# Mutating a nanobody against a cold shock domain-containing protein

The target was a cold shock domain-containing protein from Sphingomonadales.

Target sequence: MAHGSILWFDSARGFGFIRPDMGPKDVFMHASALVDGEADPLEPGVKVEFELVQAGDGRLTAQHVLLLEKPQGRKRAARR

Starting nanobody, numbered sequentially along the chain: QLQLVESGGGLVQAGGSMRLSCAASGTGDIVEMGWHRQAPGKQRELVAKIIFEIPSYDDSVKGRFTISRDNTKNTVYLQMNSLKVEDTAVYYCAATVWDGTLRDYWGQGTQVTVSS

This is the structural model for those sequences.
């Protein structure tokens, strides 16, 4: 498993790129690679974990992309 | 910079088949390739595209046209079957490259004429 951050994602086109923590090139990501296909908009800088997959032409793509810091309801001391 | 060269167009009778080819040369990661067409007096319209390895089609050509890509040659193909007079148009190859920004490139087009 590899780690990186969202460089950008265009929901209208259905793809984007991940800036990997290690490596010389950004990694292509198609919308279908998201583990949760209904996830919130993928904003630049969001941290991800992903499987790095080499295509038949040697290009690197991401699969099983997981958002590591996605916004979810954090429990806070709330006064009720 | 990317150059796109289309080939394979020409005259064909209705009901016939034709295959278009588009070879890409140059630099950059090609993230999308596709075909658009423009009939006389009409706006250019998307026919088919392939994002990496995932194809999609305009409804008017589903089941008749097939887009495919040979990644080893950076070449995209459009197999057109069951051609109709309405398919007559100039067909343009298009590609989108990522090199720190998205850039769109177009070929010069190839004429497809379907006679009845």
């Amino acid at each position: 498993m590899a780690h990186g951050s969202i460089l950008w994602f265009d929901s209208a086109r259905g793809f984007g790129f991940i800036r990997p923590d290690m490596g010389p090139k950004d990694v292509f990501m198609h919308a279908s690679a998201l583990v949760d296909g209904e996830a919130d908009p993928l904003e630049p800088g969001v941290k991800v974990e992903f499987e790095l997959v080499q295509a038949g032409d040697g290009r690197l793509t991401a699969q099983h992309v997981l958002l590591l810091e996605k916004p979810q309801g954090r429990k806070r001391a709330a006064r009720r | 910079q990317l150059q796109l060269v289309e080939s394979g167009g020409g005259l064909v009778q209705a009901g016939g088949s034709m295959r278009l080819s588009c070879a890409a040369s140059g630099t950059g990661d090609i993230v999308e390739m596709g075909w658009h067409r423009q009939a006389p007096g009409k706006q250019r319209e998307l026919v088919a595209k392939i994002i990496f390895e995932i194809p999609s089609y305009d409804d008017s050509v589903k089941g008749r046209f097939t887009i495919s890509r040979d990644n080893t040659k950076n070449t995209v193909y459009l197999q057109m079957n069951s051609l109709k007079v309405e398919d007559t148009a100039v067909y343009y190859c298009a590609a989108t490259v990522w090199d720190g920004t998205l850039r769109d490139y177009w070929g010069q087009g190839t004429q497809v004429t379907v006679s009845s």

All structures and effects on binding below were computational predictions, and none was measured.

## Step 1: D104→Y

D104, in the nanobody's CDR3, formed a salt bridge with target R13. Replacing it with tyrosine had a negative predicted effect. The variant could not be placed confidently on the target, possibly because a neutral ring could not preserve the charge pairing.

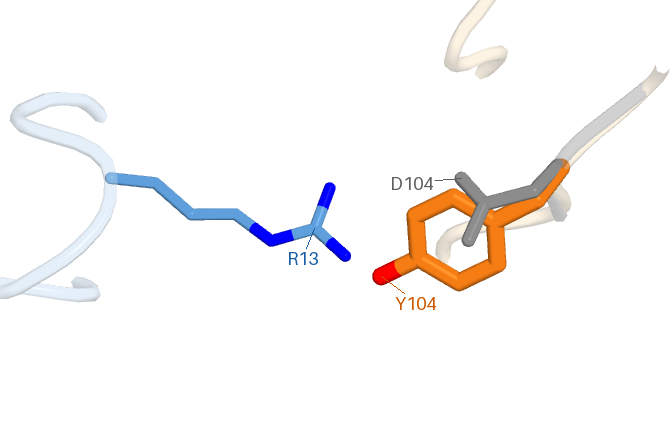
D104→Y overlaid on the baseline pose near target R13, with the old side chain gray, the new one orange and target residues blue. Each close-up shows one of several predicted models, with close polar atoms joined by dashes; the text follows the consensus of the predictions, so the two can differ.

## Step 2: L102→F

Phenylalanine replaced CDR3's L102, which lay against target W8, R13 and F15. By the model, this nanobody was less likely to bind. No reliable arrangement emerged; the rigid ring may have fitted less comfortably than leucine.

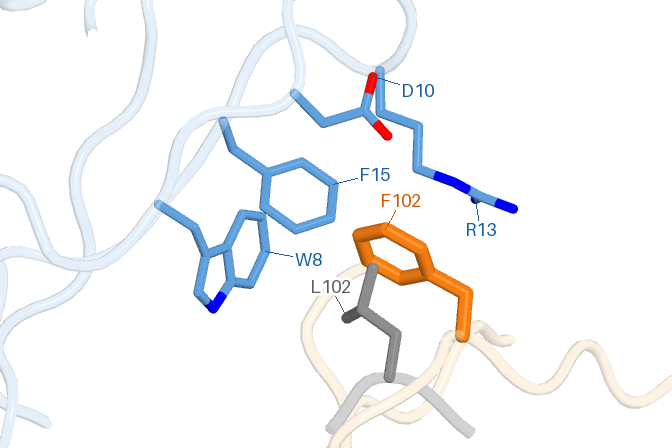
L102→F beside target W8, R13 and F15.

## Step 3: I51→V

In CDR2, I51 touched target F15 and H30. Shortening it to valine was predicted to be about neutral, so the baseline stayed. V51 kept both neighbors and also met target F28, suggesting that isoleucine's extra carbon was dispensable.

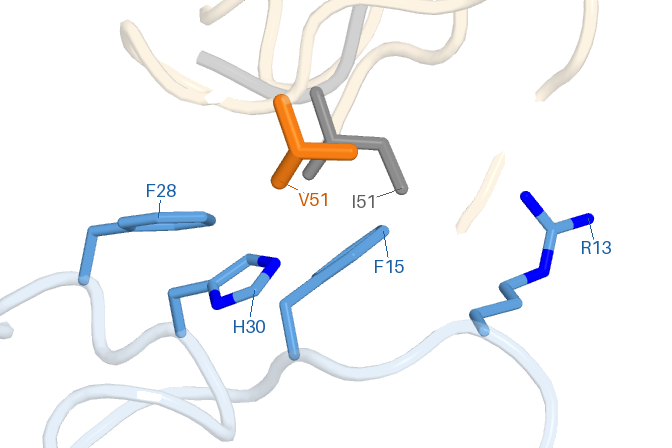
I51→V with target F15, F28 and H30.

## Step 4: I54→K and W98→F

These mutations altered CDR2's I54, which rested on target H30, and CDR3's W98, which contacted target L7, W8 and F17. Their predicted effect was negative, and the binding geometry became uncertain. Either the added charge or the smaller ring could have disturbed the packing.

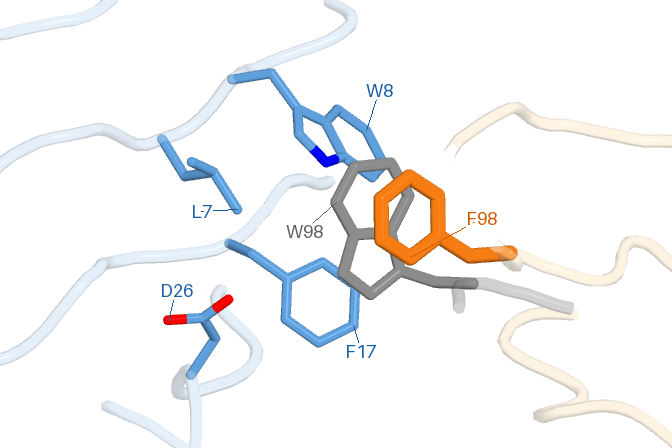
W98→F among target L7, W8, F17 and D26.

## Step 5: V31→M and D104→Y

CDR1's V31, seated against target F15, F17 and F28, became methionine, while D104, the partner of target R13, became tyrosine. The model judged binding less likely and found no convincing placement. Since D104→Y had done the same alone, this revealed little about methionine.

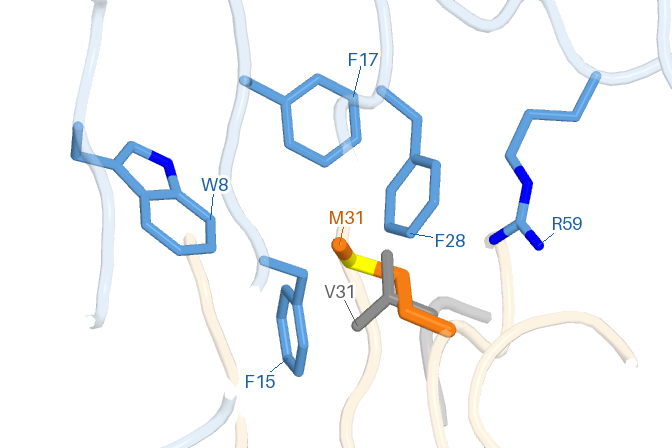
V31→M near target F15, F17 and F28.

## Step 6: V31→F and D104→Y

Phenylalanine took V31's place on the same aromatic patch, again with tyrosine replacing the salt-bridging D104. The predicted effect was negative, with no dependable structure to inspect. Any contribution from the ring at 31 could have been masked by the change at 104.

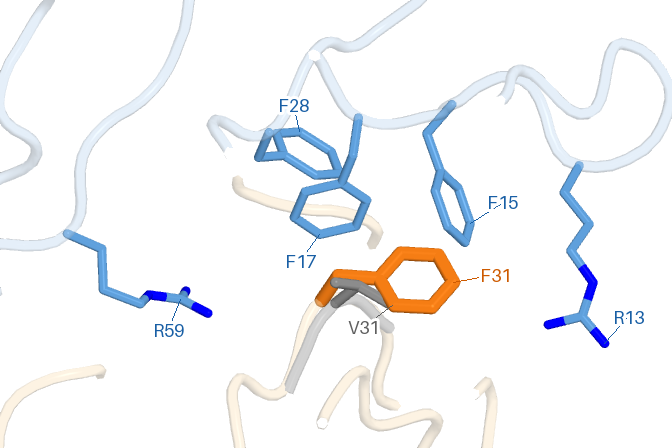
V31→F overlaid on the baseline pose beside target F15, F17, F28 and R59.

## Step 7: D29→Q

D29 in CDR1 only grazed target R59. With glutamine there, the model rated binding about as likely as before, and the mutation was not kept. Q29 leaned on target F17 and R59, while target R13 gained a salt bridge to nanobody E32 and lost contact with L102. These changes may have offset one another.

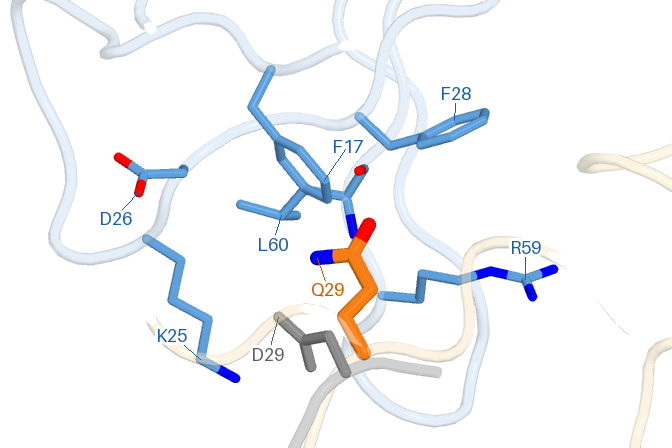
D29→Q with target F17 and R59.

## Step 8: I30→W and I51→W

Tryptophans replaced CDR1's I30, whose backbone hydrogen-bonded to target R59, and I51, next to target F15 and H30. The predicted effect was roughly neutral, leaving the baseline unchanged.

W30 retained the hydrogen bond, which needed no particular side chain, and W51 touched target F15, F28 and H30, just as valine had. Framework R69 gained a salt bridge with target D57, while L102 parted from target R13. Both mutated sites appeared to tolerate bulk.

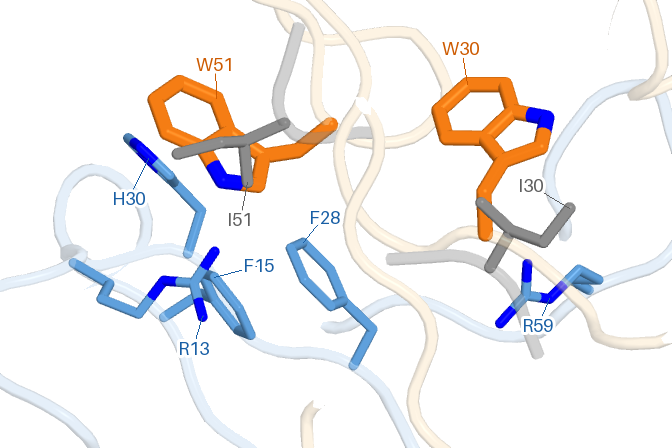
I30→W and I51→W with target F15, F28, H30 and R59.

## Step 9: T96→E and L102→D

Acidic residues entered CDR3 at T96, which scarcely reached target R13, and L102, which contacted target W8, R13 and F15. The variant was less likely to bind, by the model, and its position was unresolved. Despite the nearby arginine, putting charge against aromatic rings may have been costly, though neither mutation was tested alone.

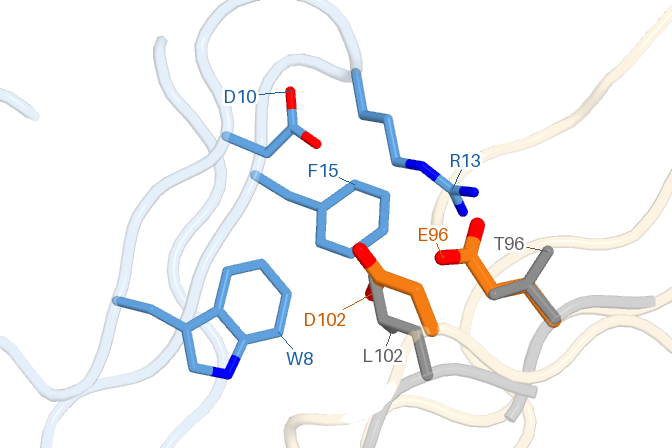
T96→E and L102→D overlaid on the baseline pose near target W8, D10, R13 and F15.

## Step 10: T96→S

T96, at the fringe of target R13, was trimmed to serine. The predicted effect was positive, and this became the baseline.

S96 hydrogen-bonded to target R13, and CDR1's E32 gained a salt bridge with that arginine as well as contact with target F15. Serine keeps threonine's hydroxyl but lacks its methyl group, which plausibly let the polar groups settle around R13.

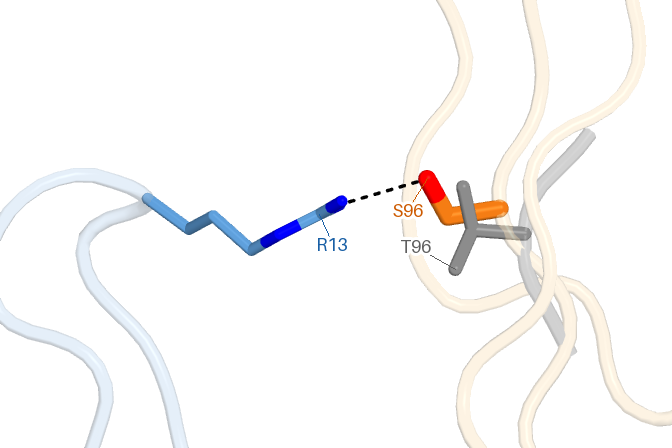
T96→S beside target R13.

## Step 11: V31→W

On the S96 baseline, tryptophan replaced V31 against target F15, F17 and F28. The model found this design far more likely to bind, and the mutation was carried forward.

W31 gave up target F15, kept F17 and F28, and extended to R59 and T61. Nanobody D29 now rested against target R59, and W98 both packed against and hydrogen-bonded to target D26. The broad indole probably covered surface that valine could not span, helping nearby residues seat as well.

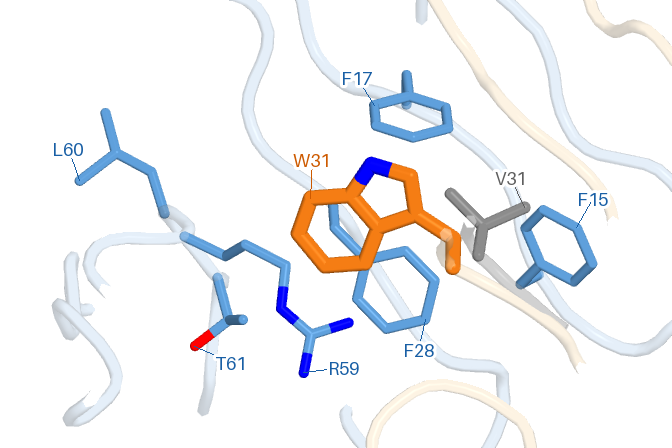
V31→W among target F15, F17, F28, R59 and T61.

## Step 12: L102→F

With W31 and S96 in place, L102 still touched target W8, R13 and F15. Changing it to phenylalanine gave a negative predicted effect. F102 had the same partners, so the contacts did not explain the decline, but the result echoed step 2 in favoring leucine.

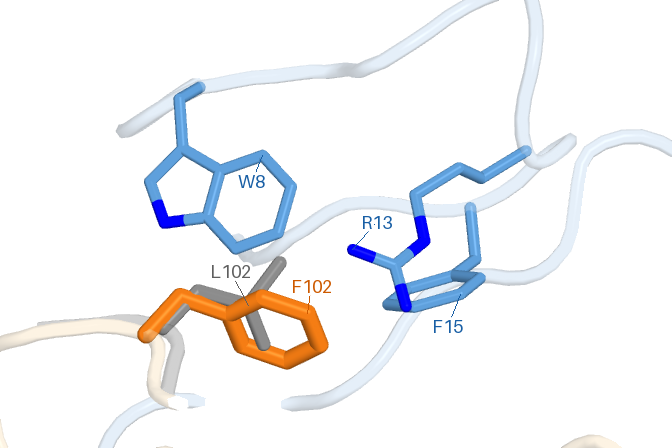
L102→F with target W8, R13 and F15.

## Step 13: G28→L and F52→R

CDR1's G28, which had no consistent target contact, became leucine. CDR2's F52, nestled against target F28, A55, R59 and T61, became arginine. Together they made binding far less likely, by the model.

L28 merely brushed target R59. R52 kept its packing only with target F28 and brought a positive charge near R59. W31 also lost its packing against target T61, and W98 against D26. Repulsion and lost aromatic surface were plausible causes, although removing glycine's flexibility could have contributed.

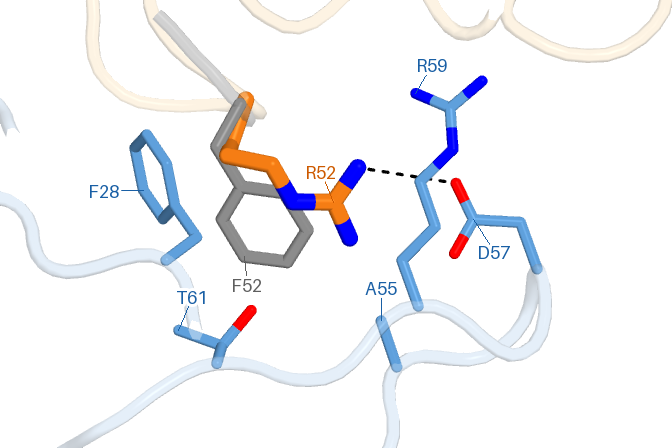
F52→R near target F28, A55, R59 and T61.

## Step 14: I51→V and F52→W

In the baseline, I51 contacted target F15, F28 and H30, while F52 met target F28, A55, R59 and T61. Substituting valine and tryptophan, respectively, had a positive predicted effect, and both joined the baseline.

Each kept its predecessor's partners, so the gain may have come from fuller coverage by the larger ring. Valine's neutral result in step 3 was consistent with that reading, but it came from an earlier baseline, so the credit stayed with the pair.

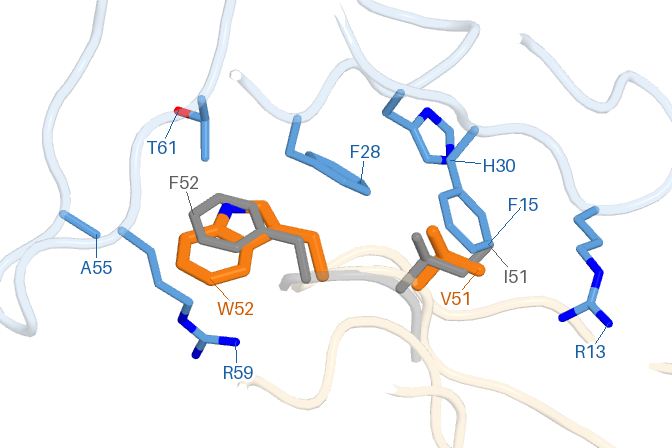
I51→V and F52→W with target F15, F28, H30, A55, R59 and T61.

## Step 15: W52→G and I54→R

Glycine replaced W52, which covered target F28, A55, R59 and T61, and arginine replaced I54, beside target H30. The predicted effect was strongly negative.

G52 only skimmed target R13 and F15, while R54 lay against target W8. These different neighbors indicated that the nanobody had shifted, perhaps through losing an aromatic anchor, gaining a charge, or both.

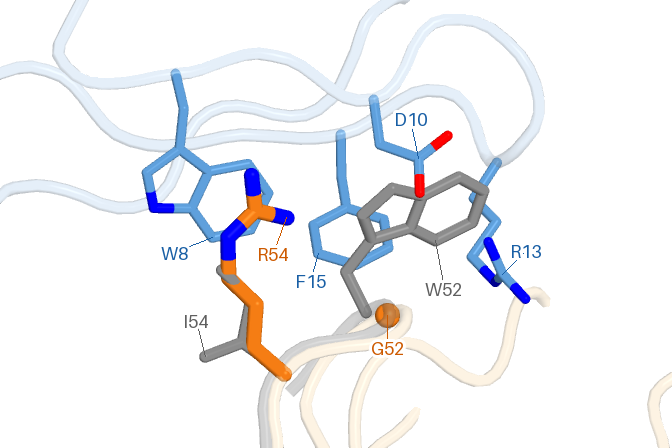
W52→G and I54→R near target W8, R13 and F15, with the baseline nanobody overlaid on the new pose.

## Step 16: W31→I

W31, spanning target F17, F28, R59 and T61, was changed to isoleucine. By the model, the variant was much less likely to bind.

I31 reached only target F15 and F17. W52 gained a hydrogen bond to target T61, but D29 lost its packing against target R59, V51 lost target H30, and CDR2's K49 lost its hydrogen bond to the backbone of target R13. Like valine, isoleucine seemed too small to support the wider interface.

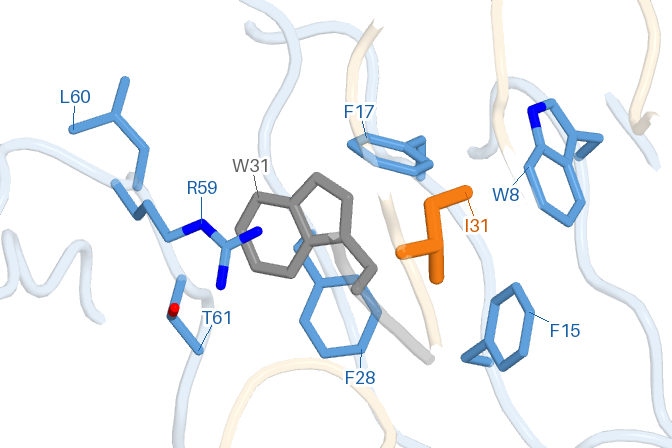
W31→I among target F15, F17, F28, R59 and T61.

## The design with V31→W, I51→V, F52→W and T96→S

The baseline from step 14 was the best overall. The model rated it far more likely to bind than the starting nanobody, with moderate confidence in its interface.

Final sequence: QLQLVESGGGLVQAGGSMRLSCAASGTGDIWEMGWHRQAPGKQRELVAKIVWEIPSYDDSVKGRFTISRDNTKNTVYLQMNSLKVEDTAVYYCAASVWDGTLRDYWGQGTQVTVSS

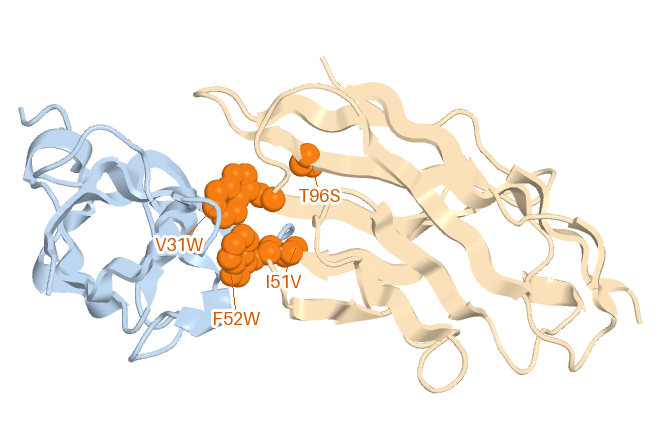
The final complex, with the target pale blue, the nanobody pale orange and the mutated side chains as orange spheres.

## What this target wants from a binder

The predictions favored broad aromatic side chains on the target's exposed strands. Nanobody W31 gave the clearest gain, covering target F17 and sharing F28, R59 and T61 with W52, while W98 covered target L7, W8 and F17. Aliphatic residues completed the packing, with V51 and I54 at target H30 and L102 at target W8 and F15. Positions 29, 30 and 51 appeared more permissive.

Around target R13, the model preferred polar partners: acidic E32 and D104, and a small hydroxyl side chain at 96. It disfavored shrinking W31, putting phenylalanine at 102 or exchanging D104 for tyrosine. Charged replacements at 52, 54, 96 and 102 also looked best avoided, although each was tried only alongside another mutation.